The binder covered a largely helical surface on a bacterial helix-turn-helix regulatory protein of the AraC family, from Bacilli. A tyrosine, two phenylalanines and a loop methionine lay there among charged and polar side chains. All structures were computed, and effects on binding were judged from those models rather than measured.

Target, possibly one domain of the protein: MNLHRTITLDETAKKVFLSPYYFSKLFKAETGITFVAYVSQQKMVQATELLRHSDLSISQIAKSLGFNQTSYFSRIFKKEYAMTPKEFRSFSKR

Starting minibinder, 87 residues: MSDKEEVLKFVGLTLEEFEEWLKKNSRAKPVAEARLEIVVAKYKKAKESGDPADRKEFEEFAKEFVKWGRRVERKNGTKPKFFEKLQ

Structure prediction before any mutation:
């Protein structure tokens, strides 16, 4: 899955002909997590692929996934995976 | 026995135990699989070369994989502890 483009609740709800409010409630009822949390998790999966398979800097990866601050991206990545993006890349490329 | 199974055995796990760990720590799965793949590649290199330096590198990567697995278990509160058995 390629998540380079920003995915918003409003845009997704529009595509399925639902109000953002109803879509968000339905999404959480069906998946058990918020739409925002789901998108963040998918961005973290994509980040692991980019870290392994490209030479993009950590900053470039963060930006491509819609993060304005690299430090925030790194914190979310570490919270998800118990290591920083830099640590993961270093291990993956050694 | 596959190279993956041999590596898991080295770190004290069966394939079945690792699959159960993945179910209990499912959000870590992309990183866990990526790291294990790299450790397996180091194992294969060490087998093919016979070079003690390559064996040492494999063992270092395996130890780091175990340390990371322990951090995930602590973060998630995983029970039972799978990576506490490494020798």
């Amino acid at each position: 899955m390629n998540l380079h483009r920003t995915i918003t609740l409003d845009e997704t709800a529009k595509k399925v002909f639902l109000s953002p409010y109803y879509f968000s409630k339905l999404f959480k009822a069906e998946t058990g997590i918020t739409f925002v949390a789901y998108v963040s998790q998918q961005k973290m999966v994509q980040a692991t692929e980019l870290l392994r398979h490209s030479d993009l800097s950590i900053s470039q990866i963060a930006k491509s996934l819609g993060f304005n601050q690299t430090s925030y991206f790194s914190r979310i990545f570490k919270k998800e995976y118990a290591m920083t993006p830099k640590e993961f890349r270093s291990f993956s490329k050694r | 026995m596959s190279d993956k199974e041999e590596v898991l055995k080295f770190v004290g796990l069966t394939l079945e135990e690792f699959e159960e760990w993945l179910k209990k720590n499912s959000r870590a799965k992309p990183v866990a699989e990526a790291r294990l793949e790299i450790v397996v590649a180091k194992y294969k290199k060490a087998k093919e070369s016979g070079d003690p330096a390559d064996r040492k590198e494999f063992e270092e990567f395996a130890k780091e994989f175990v340390k990371w697995g322990r951090r995930v278990e602590r973060k998630n509160g995983t029970k039972p502890k799978f990576f506490e058995k490494l020798q």

The binder's helix 3 lay against target Tyr81, Met83, Phe88 and Phe91, with salt bridges to target Arg52 and Glu80. Its helix 4 also reached Phe91 and hydrogen-bonded to the target backbone at Lys79, Tyr81 and Ala82. This sequence was the first working design, and each new design was made from, and compared with, the working design of the moment.

## Design 1: F61Y+K75W

Binder Phe61 rested against target Phe91 and Arg94, and binder Lys75 hydrogen-bonded to the backbone of target Lys79. Looked at F61Y+K75W. Predicted call: greatly reduced binding. No reliable complex emerged, so neither mutation could be singled out.

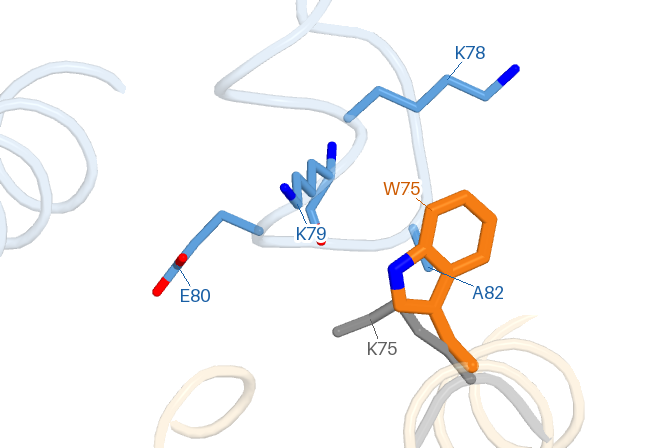
K75W overlaid on the earlier pose near target Lys79 and Ala82, with the old side chain gray, the new one orange and target residues blue. These views use one predicted model apiece and draw its polar contacts as dashes; the text follows the consensus of the predictions, so the two can differ.

## Design 2: F61R+W68F

Binder Phe61, beside target Phe91, changed along with Trp68, which touched target Ala82 and Met83 and hydrogen-bonded to the Tyr81 backbone. For F61R+W68F, the computed consequence was far worse binding. The binder could not be placed with confidence. Losing an aromatic ring at 61, a hydrogen-bond donor at 68, or both may have been responsible.

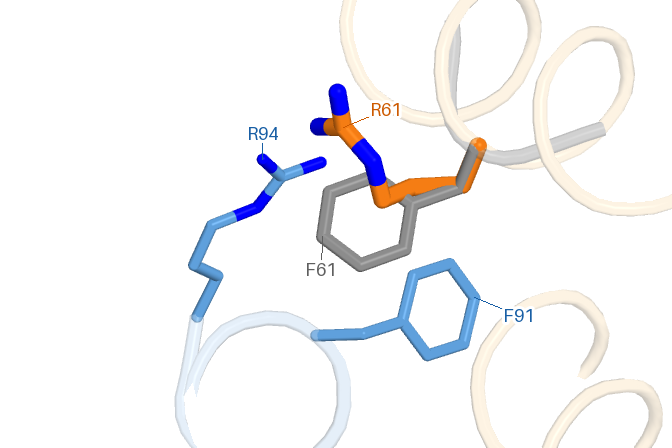
F61R overlaid on the earlier pose beside target Phe91 and Arg94.

## Design 3: V31Y+F61L

Binder Val31 nestled against target Tyr81 and Phe88, and binder Phe61 against target Phe91 and Arg94. With V31Y+F61L, the modelled association seemed to deteriorate sharply. The pose was uncertain, though tyrosine could plausibly have crowded the valine's site.

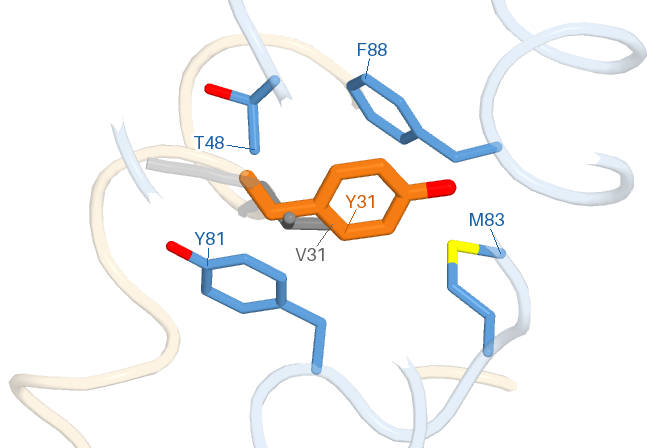
V31Y overlaid on the earlier pose among target Tyr81, Met83 and Phe88.

## Design 4: V31A+I38V

Two binder side chains were shortened: Val31, on target Tyr81 and Phe88, and Ile38, on target Phe91 and Ser92. The predicted call on V31A+I38V was much weaker binding. No dependable pose remained, perhaps because too much nonpolar surface had been removed.

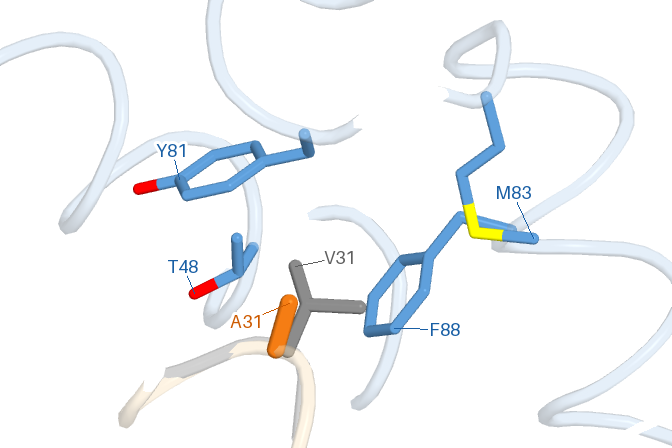
V31A overlaid on the earlier pose near target Tyr81 and Phe88.

## Design 5: A34I+R35W

Binder Ala34 touched target Arg52 and Phe88, while binder Arg35 lay across target Met83 and Phe91. For A34I+R35W, predicted binding worsened. Both larger residues kept those partners, and binder Pro30 and Val31 gained contact with target Tyr81 and Met83, respectively. The contacts did not explain the decline.

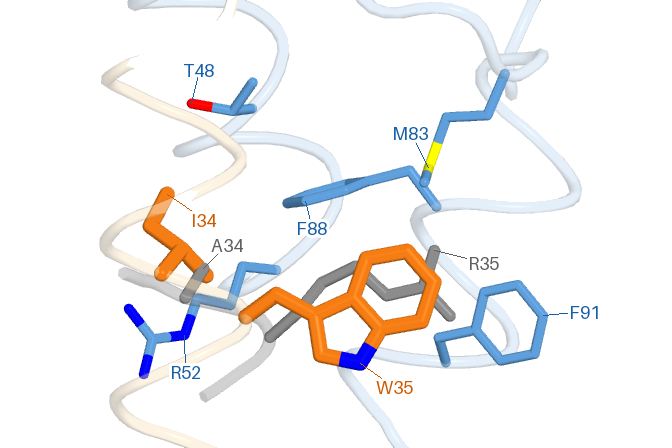
A34I+R35W beside target Arg52, Met83, Phe88 and Phe91.

## Design 6: A28Y+V31F

Binder Ala28 only grazed target Tyr81, a ring that binder Val31 leaned on. With A28Y+V31F, the computed association seemed much poorer. No trustworthy arrangement was found, and two added rings may have been more than this patch could accommodate.

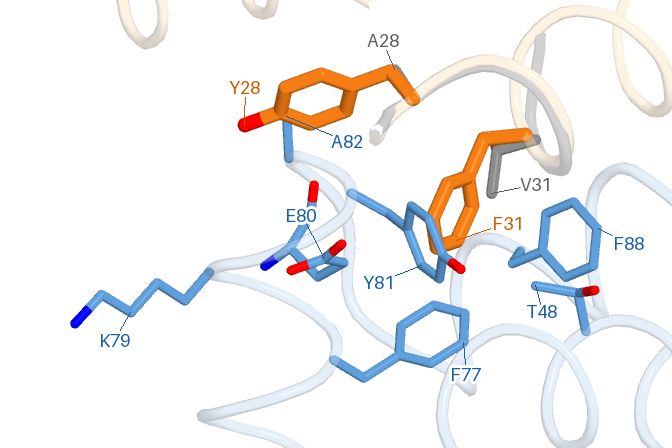
A28Y+V31F overlaid on the earlier pose around target Tyr81 and Phe88.

## Design 7: V31I+K75H

Binder Val31 met target Tyr81 and Phe88, and binder Lys75 reached the backbone of target Lys79. Looked at V31I+K75H. Predicted call: far weaker binding. Without a credible pose, poor fit at 31 could not be distinguished from lost reach or charge at 75.

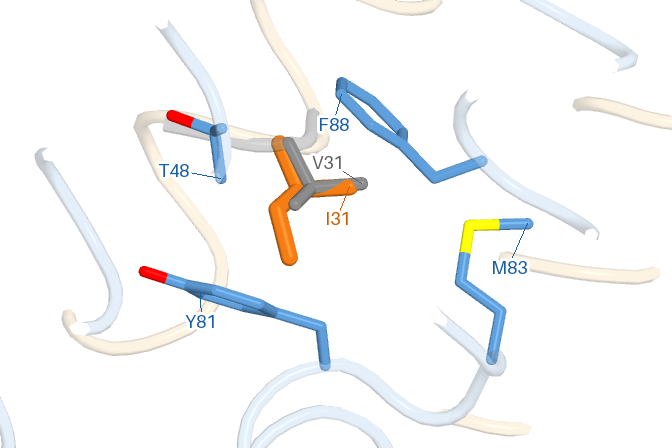
V31I overlaid on the earlier pose near target Thr48, Tyr81 and Phe88.

## Design 8: R35K

Binder Arg35 contacted target Met83 and Phe91 without forming a salt bridge to the target. For R35K, predicted binding improved, and this became the working design. Lysine kept both contacts, while binder Val39 and Glu64 settled against target Phe91. Removing the broad guanidinium group probably let the helices close around that ring.

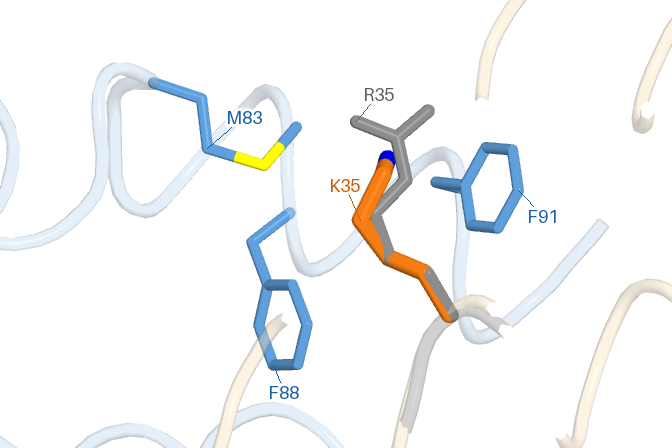
R35K beside target Met83, Phe88 and Phe91.

## Design 9: F61H+R71D

Binder Phe61 lay against target Phe91 and Arg94, and binder Arg71 hydrogen-bonded to the backbone of target Ala82. With F61H+R71D, the modelled association seemed to improve, and both mutations were kept. His61 preserved the packing and added a hydrogen bond to the Phe91 backbone, whereas Asp71 made no lasting target contact. A ring that also hydrogen-bonds was a plausible benefit, but neither mutation was tested alone.

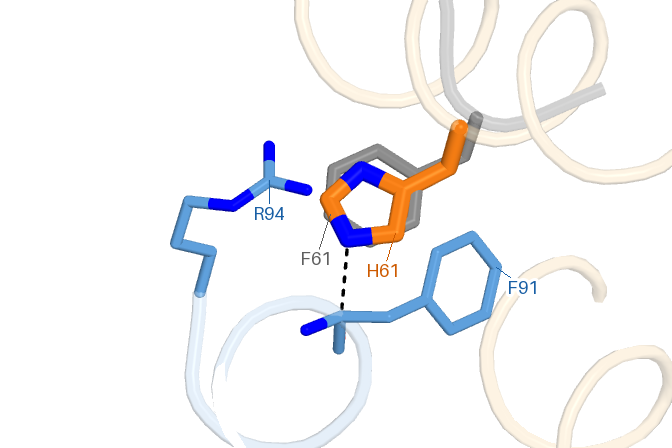
F61H beside target Phe91 and Arg94.

## Design 10: K75Q

Binder Lys75 hydrogen-bonded to the backbone of target Lys79. The predicted call on K75Q was greatly reduced binding. Glutamine kept that bond and touched target Ala82, but binder Pro30 lost contact with target Tyr81. These small shifts hardly explained the drop; lysine's charge may have suited the carbonyls at the end of the target helix.

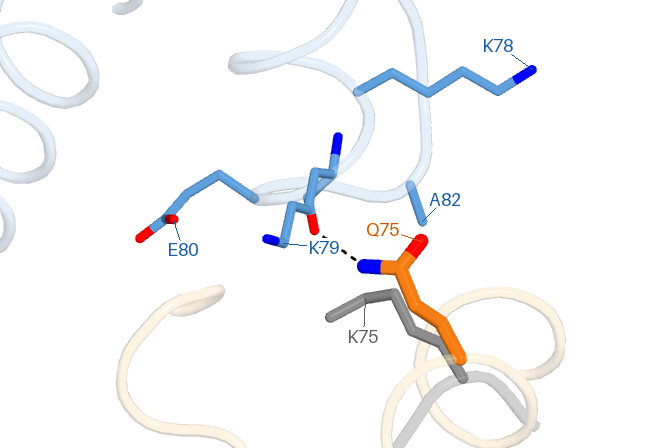
K75Q near target Lys79, Glu80 and Ala82.

## Design 11: R27E+E64D

Binder Arg27 touched target Gln41 and formed a salt bridge with Glu80. Binder Glu64 likewise touched target Phe91 and paired with Arg94. For R27E+E64D, computed binding worsened severely, leaving no convincing pose. Repulsion from Glu80 was a likely factor, although the shorter acid at 64 could also have contributed.

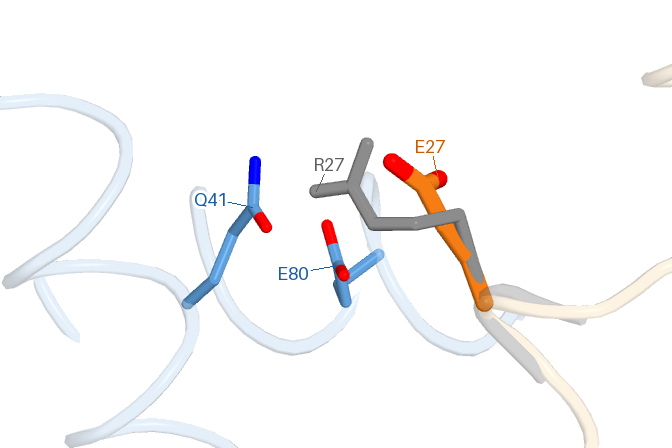
R27E overlaid on the earlier pose beside target Gln41 and Glu80.

## Design 12: A28V+V31I

Binder Ala28 skimmed target Tyr81, while binder Val31 sat against that ring and target Phe88. With A28V+V31I, the predicted association seemed to deteriorate steeply. Placement was unreliable; the added bulk, branched close to the backbone, may have fitted poorly.

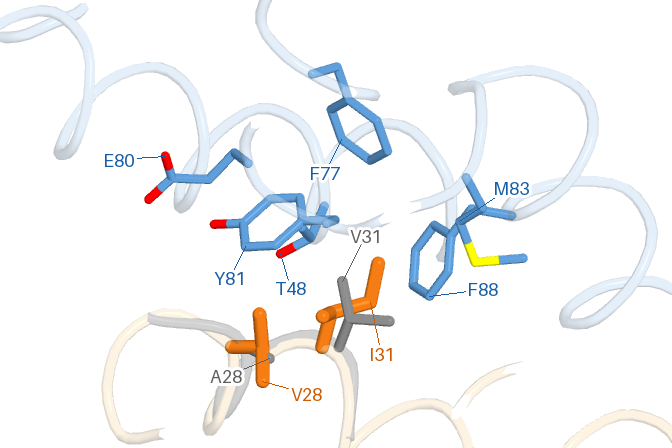
A28V+V31I overlaid on the earlier pose near target Tyr81 and Phe88.

## Design 13: I38H+E57D

Binder Ile38 covered target Phe91 and Ser92, and binder Glu57 scarcely reached target Arg94. Looked at I38H+E57D. Predicted call: much reduced binding. No pose was well supported. Polarity at the packed position 38 seemed the likelier cause, though it was not isolated.

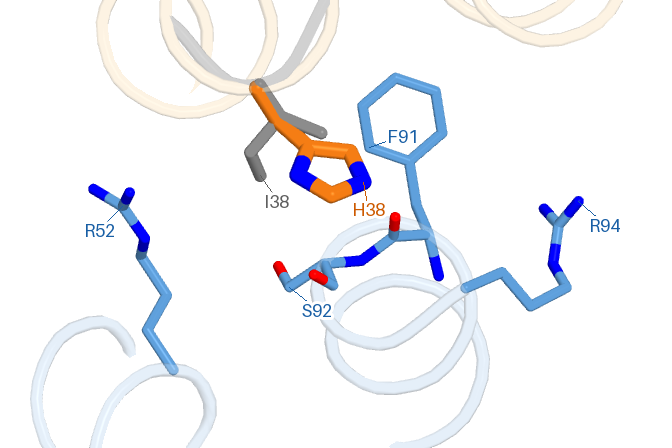
I38H overlaid on the earlier pose near target Arg52, Phe91 and Ser92.

## Design 14: K35M+K81L

Binder Lys35 lay on target Met83 and Phe91, while binder Lys81, in helix 5, had no persistent target contact. For K35M+K81L, modelled binding improved, and both entered the working design. Met35 kept the same partners, binder Ile38 gained target Arg52, and Leu81 stayed out of steady contact. A flexible, uncharged chain probably suited the nonpolar patch, though K81L might have helped indirectly.

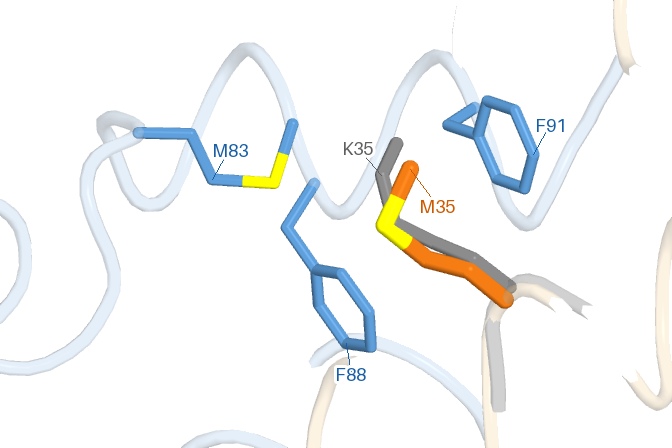
K35M beside target Met83, Phe88 and Phe91.

## Design 15: M35E+E64R

Binder Met35 touched target Met83 and Phe91, and binder Glu64 touched that ring while pairing with target Arg94. With M35E+E64R, the computed association seemed far weaker. Both new residues contacted only Phe91. Binder Val31 gained target Met83, but binder His61 lost its hydrogen bond, and binder Pro30 and Ile38 lost target Tyr81 and Arg52, respectively. An acid on a nonpolar patch and a positive charge near Arg94 were both plausible costs.

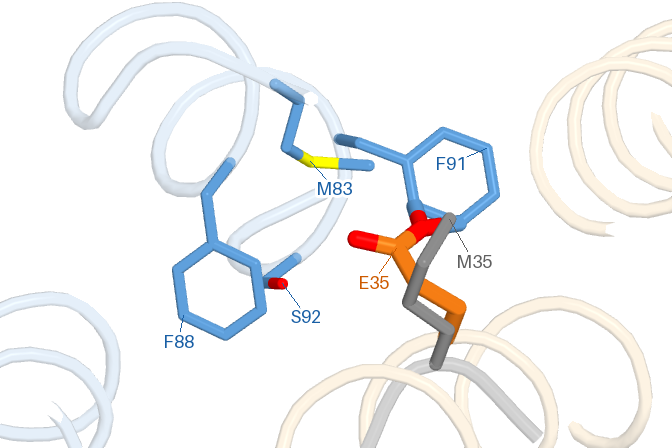
M35E near target Met83, Phe88 and Phe91.

## Design 16: W68F

Binder Trp68 rested on target Ala82 and Met83 and hydrogen-bonded to the Tyr81 backbone. The predicted call on W68F alone was reduced binding. Phenylalanine touched target Tyr81 and Met83 but lacked the indole NH, probably the main loss. Binder Val39 also left target Phe91, and binder Lys75 shifted its packing from target Ala82 to Lys79.

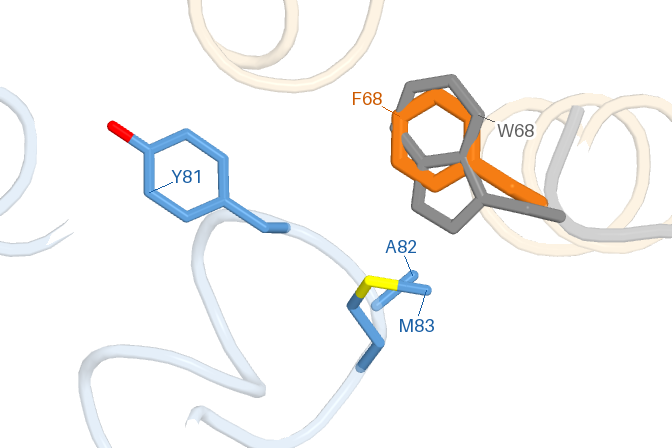
W68F beside target Tyr81, Ala82 and Met83.

## Design 17: E64Y

Binder Glu64 lay against target Phe91 and formed a salt bridge with Arg94. For E64Y, predicted binding worsened greatly. The binder adopted a different pose, with Tyr64 on target Ile33 and Tyr38, suggesting that glutamate's charge or fit had helped hold the earlier arrangement.

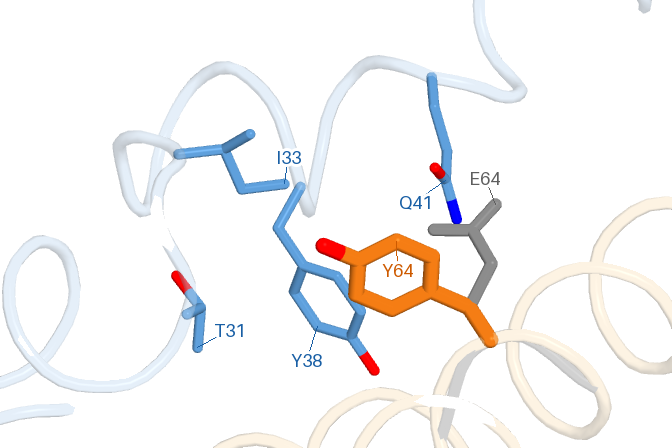
E64Y near target Ile33 and Tyr38, with the old binder overlaid on the new pose.

## Design 18: V31L+V72A

Binder Val31 contacted target Tyr81 and Phe88, while binder Val72 brushed target Tyr81 and Ala82. With V31L+V72A, the modelled association seemed to hold, and the working design was left unchanged. Leu31 added target Met83, and Ala72 grazed only Ala82. Binder Ile38 gained target Phe88 and binder Lys75 bonded to the backbone of target Lys78, but binder Ala34 lost target Arg52. Leucine's more distant branch point, or room freed by V72A, may have allowed the fit.

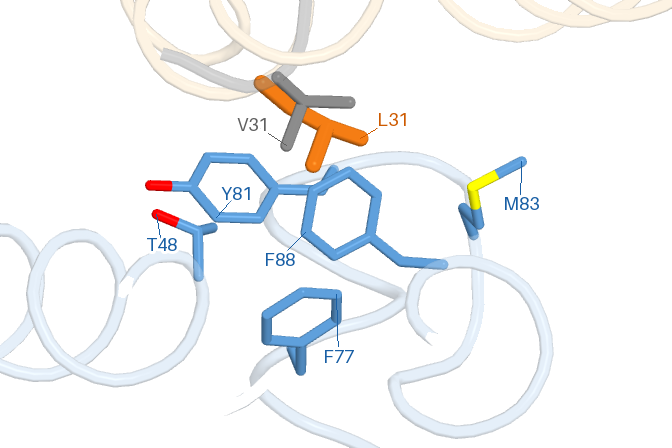
V31L among target Tyr81, Met83 and Phe88.

## Design 19: V31I+I38D

Binder Val31 sat on target Tyr81 and Phe88, and binder Ile38 on target Arg52, Phe91 and Ser92. Looked at V31I+I38D. Predicted call: sharply reduced binding. No secure pose resulted. Burying an acid against Phe91 was probably costly, but V31I had also accompanied large declines with other partners.

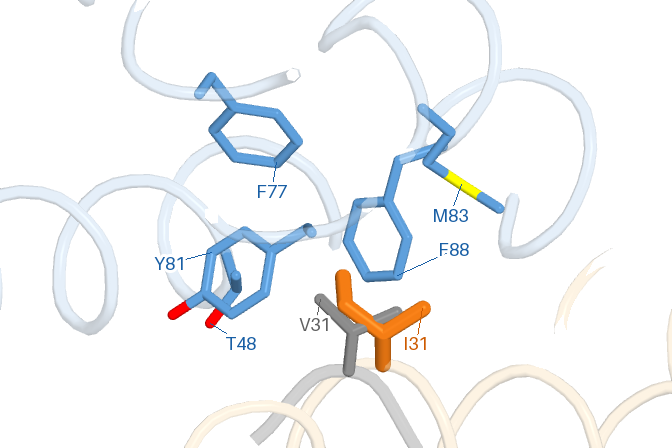
V31I near target Thr48, Tyr81 and Phe88.

## The final design

The best was Design 14, carrying R35M+F61H+R71D+K81L relative to the start. Its interface was modelled with confidence, and its predicted binding was far better than that of the starting design.

Final sequence: MSDKEEVLKFVGLTLEEFEEWLKKNSRAKPVAEAMLEIVVAKYKKAKESGDPADRKEFEEHAKEFVKWGRDVERKNGTKPLFFEKLQ

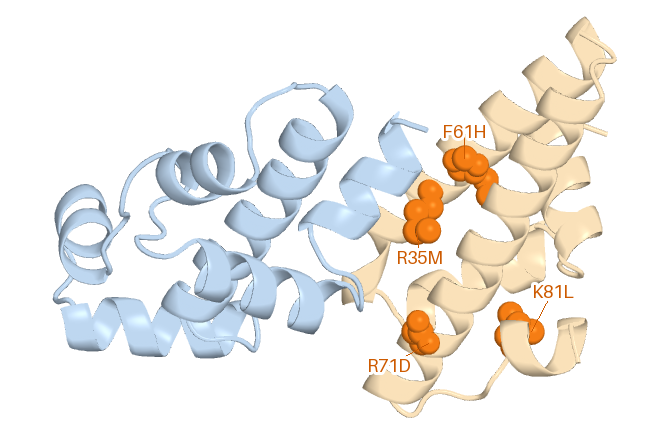
The whole final complex, with the target pale blue, the binder pale orange and side chains that differ from the start as orange spheres.

## What the target wanted

The predictions favored aliphatic side chains on binder helix 3 over target Tyr81, Met83, Phe88 and Phe91: valine at 31 (or leucine alongside V72A), methionine at 35 and isoleucine at 38. On helix 4 they favored rings that both packed and hydrogen-bonded to the target backbone, namely Trp68 and, introduced with R71D, His61. Around this core, the best model paired binder Arg27, Glu37 and Glu64 with target Glu80, Arg52 and Arg94, respectively, and kept binder Lys75 at the backbone of target Lys79.

Single mutations argued against glutamine at binder position 75, phenylalanine at 68 and tyrosine at 64. On the less certain evidence of paired mutations, the predictions also disfavored extra bulk at 28 and 34, alanine, isoleucine or aromatics at 31, tryptophan or glutamate at 35, smaller or polar residues at 38, and reversed charges at 27 and 64.